Researcher: The target is a STAS domain-containing protein from Planctomycetia: MSNPEFEFIKMSMVGDVAVVEVLAKELRFPNQAEELSYELGLVVAQEWAAKTLVNLSRTHFIGSTAFAVFFRLVAKAKEQARSVKFCGMTEDVRIGADIIGLDKLAEIYDTEDEALESFTQNPDAPAFES

The starting minibinder is: MLELAEAWWILFDRMKKYGPKGDAEELERLLLELYRMVMSGEYSEEEVEELARKAVDLFNKLLGKAIENVKRKRRGEPN

The two are predicted to dock like this:
Amino acid sequence: MSNPEFEFIKMSMVGDVAVVEVLAKELRFPNQAEELSYELGLVVAQEWAAKTLVNLSRTHFIGSTAFAVFFRLVAKAKEQARSVKFCGMTEDVRIGADIIGLDKLAEIYDTEDEALESFTQNPDAPAFES
Amino acid sequence: MLELAEAWWILFDRMKKYGPKGDAEELERLLLELYRMVMSGEYSEEEVEELARKAVDLFNKLLGKAIENVKRKRRGEPN
């Protein structure tokens, strides 16, 4: 078994979905975003991670740099025909995501279970049209 | 190709309508300066990092203000 060791995320497989739990209570500083970006990049590069769920239930604040990491993750995944979804956002984090427009790029679910269910129903999410 | 700086610019464009105009204009200038420096390659990495830190600070403050404004509107408070 060759699981990478992670410091900023906890990775597990639920069925064919790579579930990534972000461990930081706040993602406020650029160095946190850089380290998070590196570890997320390792997961999404794996052949077994065509479906990735980012669980943010531990994170109470997400700053601009970390949101940029998530934007880039979603955009890169789409270029490679991979799926990235989010779940577990707190109220402040959800409001920030809506302001930034992350909800226009990726599906955001209240709970991990709801997000996991969405992957089993063909994950061709509707395009974000305005 | 979408680089980190370009993602940041897109995020800023979406967010600027929620923050004070003066702060948003200042952040815009910083982002344009950063973008020009990165594309030119003529400035030191220390200069790029220093401008990036300033932009992150201002961006996070604007985001926090925007979040507070949304919460205040949901509560009906004038503050």

Modeller: All structures and binding effects here are computed predictions, not laboratory measurements.

Researcher: Should I expect W8→H + L11→M, in the binder's first helix, to leave binding intact or change it?

Modeller: The prediction is a change for the better, making this the working design. H8 keeps tryptophan's hydrogen bond to target S64. M11 retains leucine's contacts with target F67, A68 and I100 and adds S64 and F71. Flexible methionine may fit this largely hydrophobic patch better, though neither substitution can be credited alone.

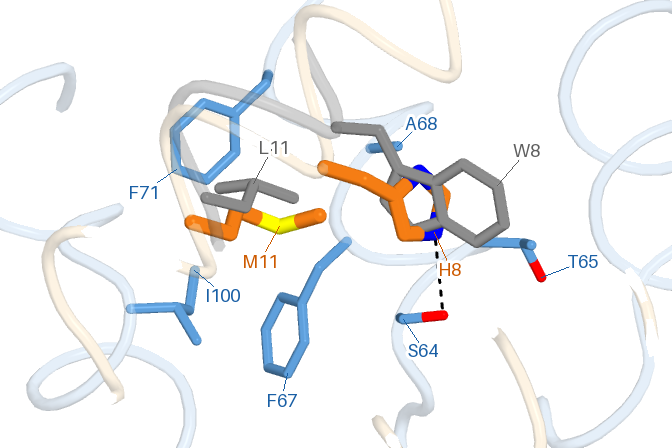
W8→H + L11→M, with old side chains gray, new ones orange, and target residues, including S64, F67 and F71, blue. Throughout, dashed lines are the polar contacts of just the one model drawn; only those that persist from model to model count as bonds in the text.

Researcher: Does I67→N + V70→A, in the third helix, improve recognition?

Modeller: No, predicted recognition worsens greatly. I67 lies against target D92, I95 and G96; asparagine keeps I95 and hydrogen-bonds to the D92 backbone. Alanine scarcely reaches target I95, which V70 covers. Lost hydrophobic contact is a plausible cause.

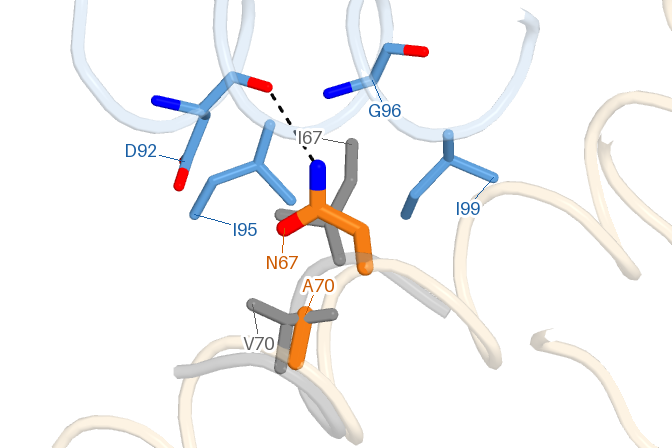
I67→N + V70→A beside target D92, I95, G96 and I99.

Researcher: Should N60→S be considered a gain-of-binding variant?

Modeller: No, it is predicted to lose binding. In the third helix, N60 touches target F61 and hydrogen-bonds to the S64 backbone. Serine only grazes target G63 and S64, probably being too short to make that bond.

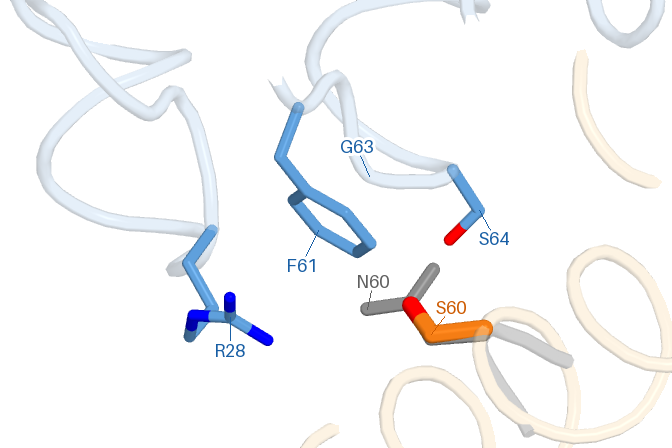
N60→S beside target F61, G63 and S64.

Researcher: L63→Y would impair recognition. True?

Modeller: True, and severely, in the prediction. This third-helix leucine rests against target F67. Tyrosine adds target G96, I100 and a hydrogen bond to the I62 backbone, but binder F59 and I67 lose target I100 and D92, respectively. The larger ring may displace its neighbours.

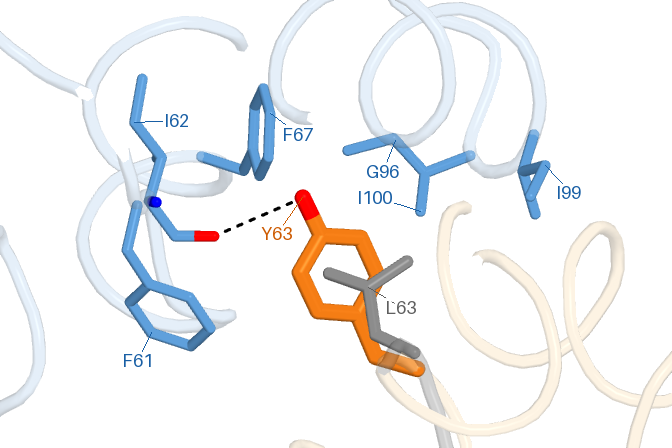
L63→Y beside target I62, F67, G96 and I100.

Researcher: Does L4→G favour or disfavour binding?

Modeller: It is expected to do neither, so L4 stays. Early in the first helix, leucine only brushes target A68 and R72, and glycine just R72, suggesting there is little to lose.

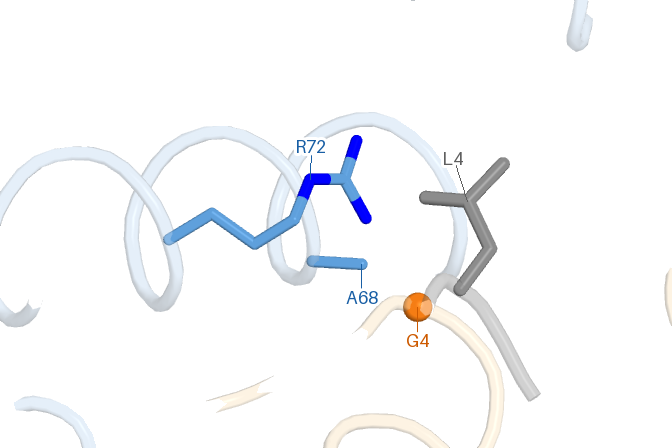
L4→G beside target A68 and R72.

Researcher: Would V56→N + L63→W leave binding intact or change it?

Modeller: Predicted binding changes much for the worse. In the working design, V56 skims target P30, S64 and T65, while L63 meets target F67. This candidate cannot be placed reliably, so its contacts are unknown. Crowding at binder position 63 would fit the tyrosine result, but V56→N may contribute.

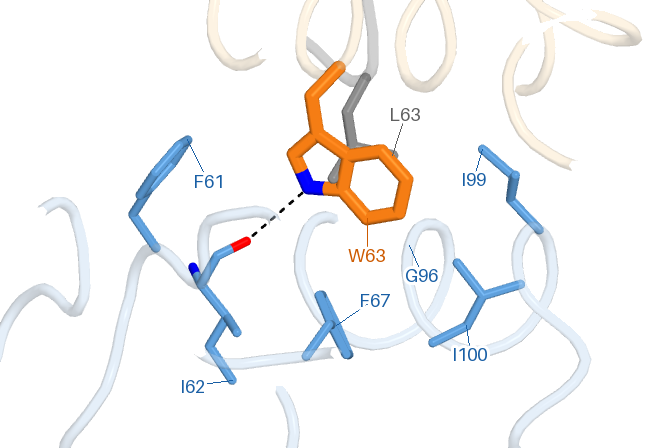
L63→W beside target F67, G96 and I100.

Researcher: Does R14→Y confer improved recognition?

Modeller: Yes, modelled recognition improves, and the working design takes it. This first-helix tyrosine keeps arginine's contacts with target I100, G101 and K104 and adds F71. Binder M15 also gains a backbone-to-backbone hydrogen bond with target I99. A neutral ring plausibly suits the hydrophobic patch and nearby lysine better than a positive charge does.

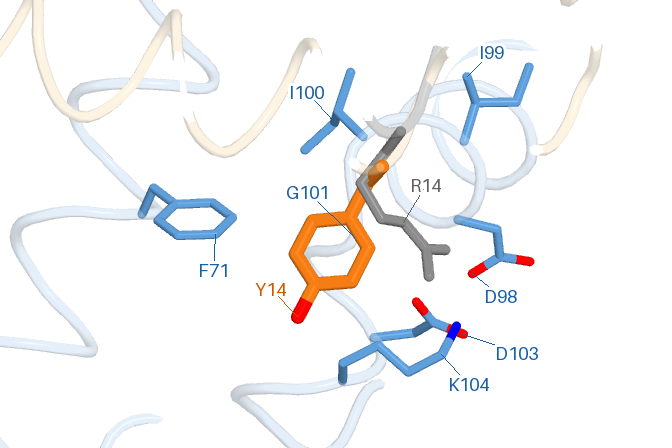
R14→Y beside target F71, I100, G101 and K104.

Researcher: Is N60→L a gain-of-binding variant?

Modeller: No, a large loss is predicted, with no dependable bound arrangement. Leucine is close to asparagine in size, but its side chain cannot hydrogen-bond to the target's S64 backbone. As with serine, losing that bond may be the cause.

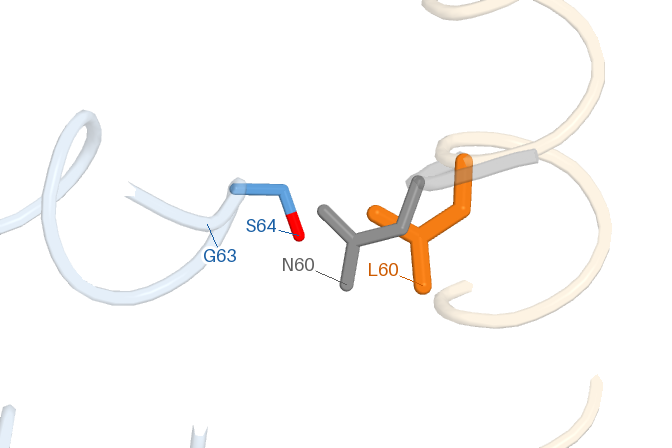
N60→L beside target G63 and S64.

Researcher: Y18→E would impair recognition. Is that true?

Modeller: True, predicted recognition suffers. At the end of the first helix, Y18 leans on target D98 and I99, whereas glutamate hardly reaches I99. It gives up hydrophobic surface and may be repelled by target D98.

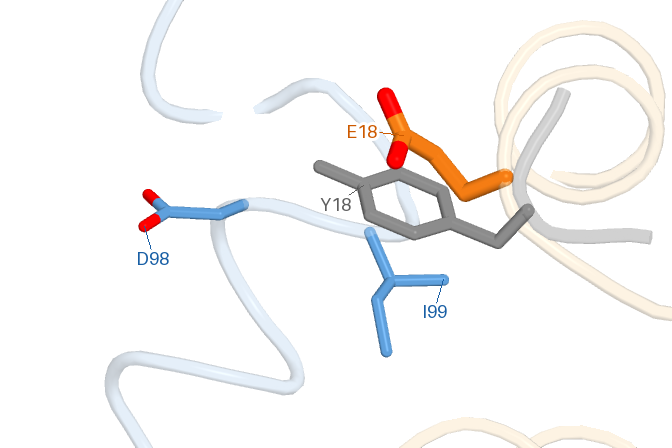
Y18→E beside target D98 and I99.

Researcher: Comment on whether A7→T + L51→Q favours or disfavours binding.

Modeller: It favours predicted binding, and both are carried forward. In the first helix, threonine keeps alanine's contact with target A68 and extends to F71; binder V56 also gains target T65. Third-helix position 51 makes no lasting target contact either way. T7 is the likelier contributor, but its effect is not isolated.

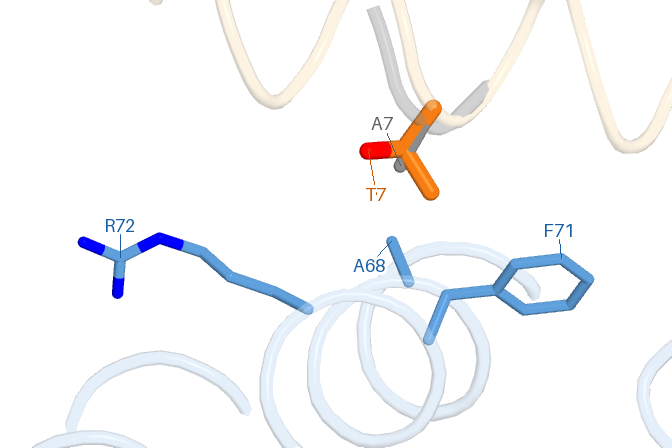
A7→T beside target A68, F71 and R72.

Researcher: Should I expect E33→K to leave binding intact or change it?

Modeller: Expect it to stay intact. Neither side chain engages the target from this second-helix position, which may explain why reversing the charge is tolerated. E33 stays.

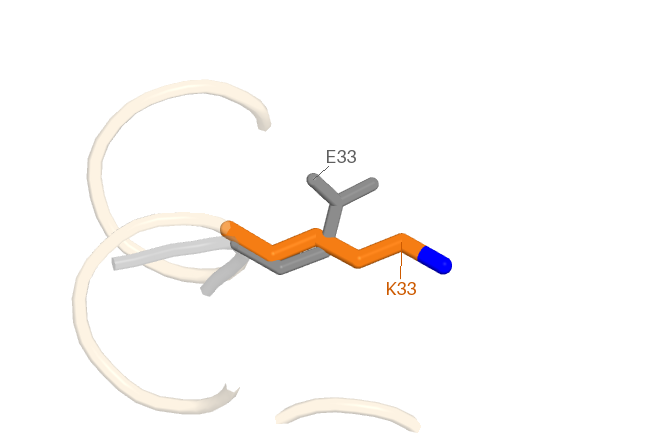
E33→K, with no target residue near enough to draw.

Researcher: Does G19→L improve recognition?

Modeller: Yes, computed recognition improves, and L19 joins the working design. The contacts do not explain it: neither residue in this loop holds the target, and binder A66 loses target I99. Replacing flexible glycine might steady the binder.

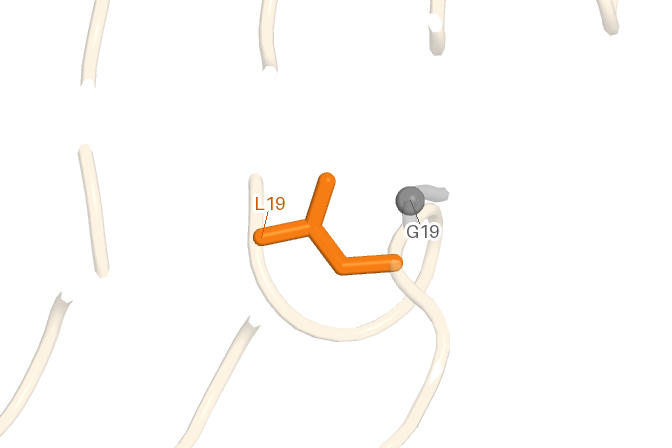
G19→L, with no target residue close enough to show.

Researcher: Should I67→N alone count as a gain-of-binding variant?

Modeller: No, its predicted effect is neutral, so I67 stays. Asparagine again keeps target I95, loses G96 and hydrogen-bonds to the D92 backbone. This points to V70→A, or the combination, for the earlier loss, although the working design has since changed.

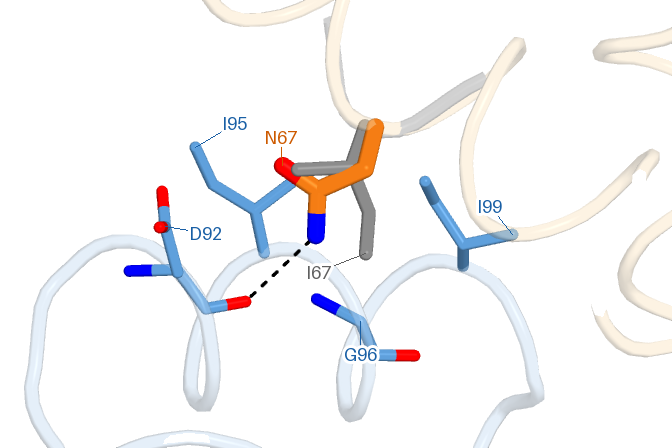
I67→N beside target D92, I95 and G96.

Researcher: I67→V would impair recognition. True?

Modeller: Not true; modelled recognition stays steady. The shorter valine keeps target D92 and I95 but loses G96, a contact that again looks dispensable. The working design is unchanged.

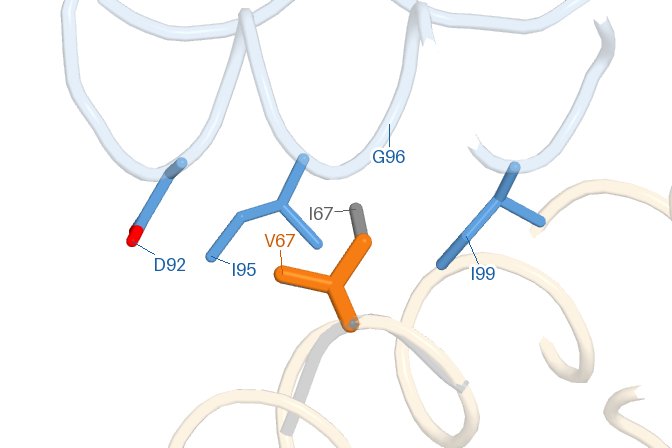
I67→V beside target D92, I95 and G96.

Researcher: Does Y18→H favour or disfavour binding?

Modeller: Neither, by the prediction, and Y18 remains. Histidine sits against target I99 as tyrosine does, so its ring seems to preserve what glutamate gives up.

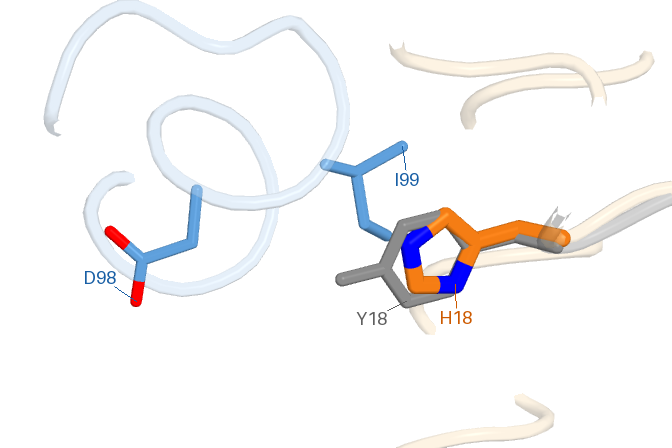
Y18→H beside target D98 and I99.

Researcher: Would Y18→L + F59→V change binding or leave it intact?

Modeller: Expect a change for the worse. L18 still meets target I99, but binder M15 loses its backbone hydrogen bond there. In the third helix, F59 spans target S64 and I100, while valine reaches only S64. Either substitution could be responsible.

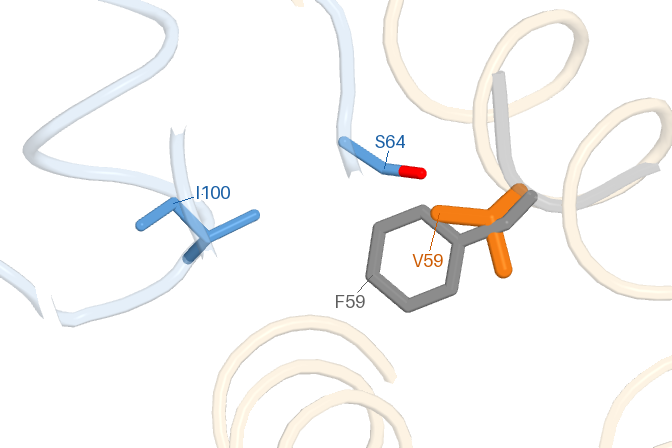
F59→V beside target S64 and I100.

Researcher: Does F59→R + I67→S confer better recognition?

Modeller: No, predicted recognition falls sharply. Arginine hydrogen-bonds to target S64 but gives up I100, and serine trades isoleucine's firm contacts for glancing ones with target I95, G96 and I99. Binder H8 loses its hydrogen bond to target S64, and binder E3 its salt bridge to target R72. Together, these polar replacements may shift how the binder sits.

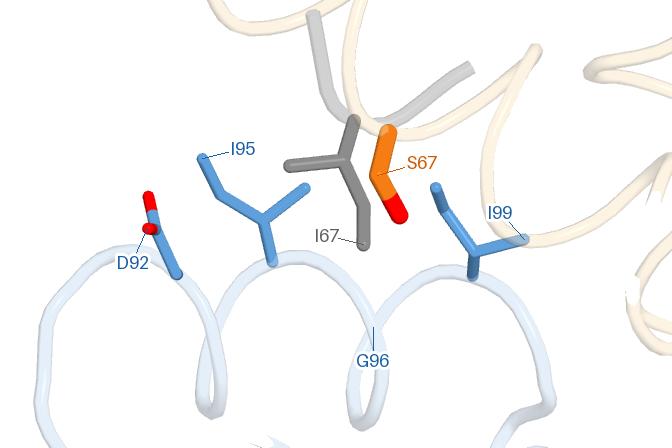
I67→S beside target D92, I95, G96 and I99.

Researcher: Should M11→Y + I67→L be considered a gain-of-binding variant?

Modeller: No, the computed loss is large. Tyrosine keeps methionine's partners and adds hydrogen bonds to the target backbone at S64 and A68, while leucine loses target G96. Binder T7 parts from target F71 and R72, and binder H8 from target T65. The ring may wedge the first helix away, though I67→L could share responsibility.

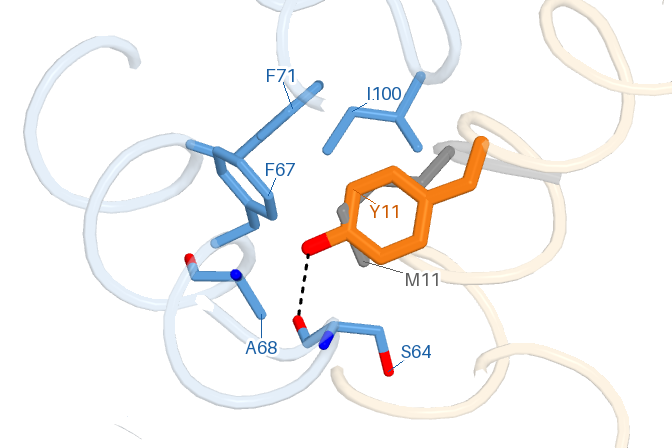
M11→Y beside target S64, F67, A68, F71 and I100.

Researcher: I10→V would impair recognition. True?

Modeller: Not true; recognition is predicted to hold, and I10 stays. Both side chains reach target F71 from the first helix, so the extra carbon seems unnecessary.

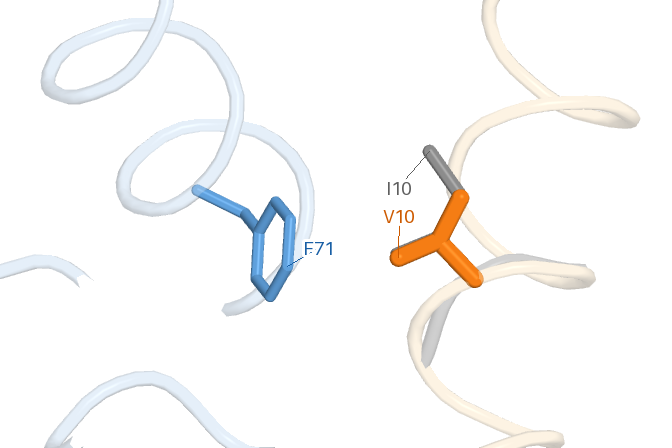
I10→V beside target F71.

Researcher: Which candidate is best overall?

Modeller: The one carrying A7→T + W8→H + L11→M + R14→Y + G19→L + L51→Q. It is predicted to bind far better than the start, with a confidently modelled interface.

Its sequence is: MLELAETHWIMFDYMKKYLPKGDAEELERLLLELYRMVMSGEYSEEEVEEQARKAVDLFNKLLGKAIENVKRKRRGEPN

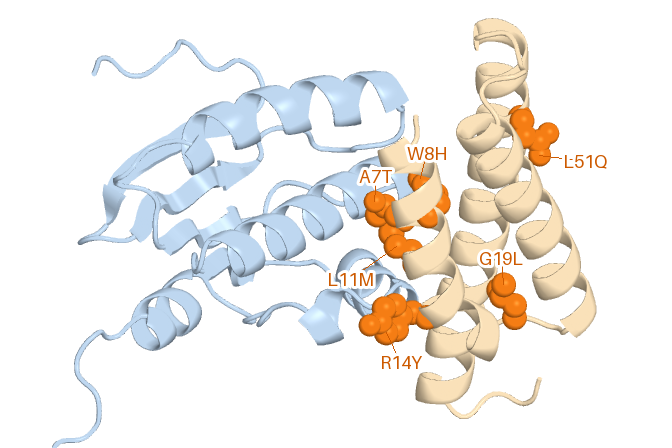
The final complex, with the target pale blue, the binder pale orange and substituted side chains as orange spheres.

Researcher: What does this target want from a binder?

Modeller: The predictions favour two helices covering the target's hydrophobic F67, A68, F71, I95, I99 and I100. On the binder's first helix, that means flexible M11 and aromatic Y14, accompanied by small T7, hydrogen-bonding H8, and tyrosine or histidine at 18. On the third, they favour large hydrophobic F59, moderately sized L63 and nonpolar V70, with asparagine at 60 to bond to the target's S64 backbone. Binder E3 and K71 add salt bridges to target R72 and D92, respectively. Away from the interface, leucine is preferred to glycine at 19.

Binder positions 4, 10, 33 and 67 tolerate the single substitutions discussed. The predictions discourage serine or leucine at 60, a negative charge at 18, bulky rings at 63 and probably 11, and paired substitutions that strip hydrophobic surface from the third helix. An added hydrogen bond does not appear to repay disturbing the surrounding fit.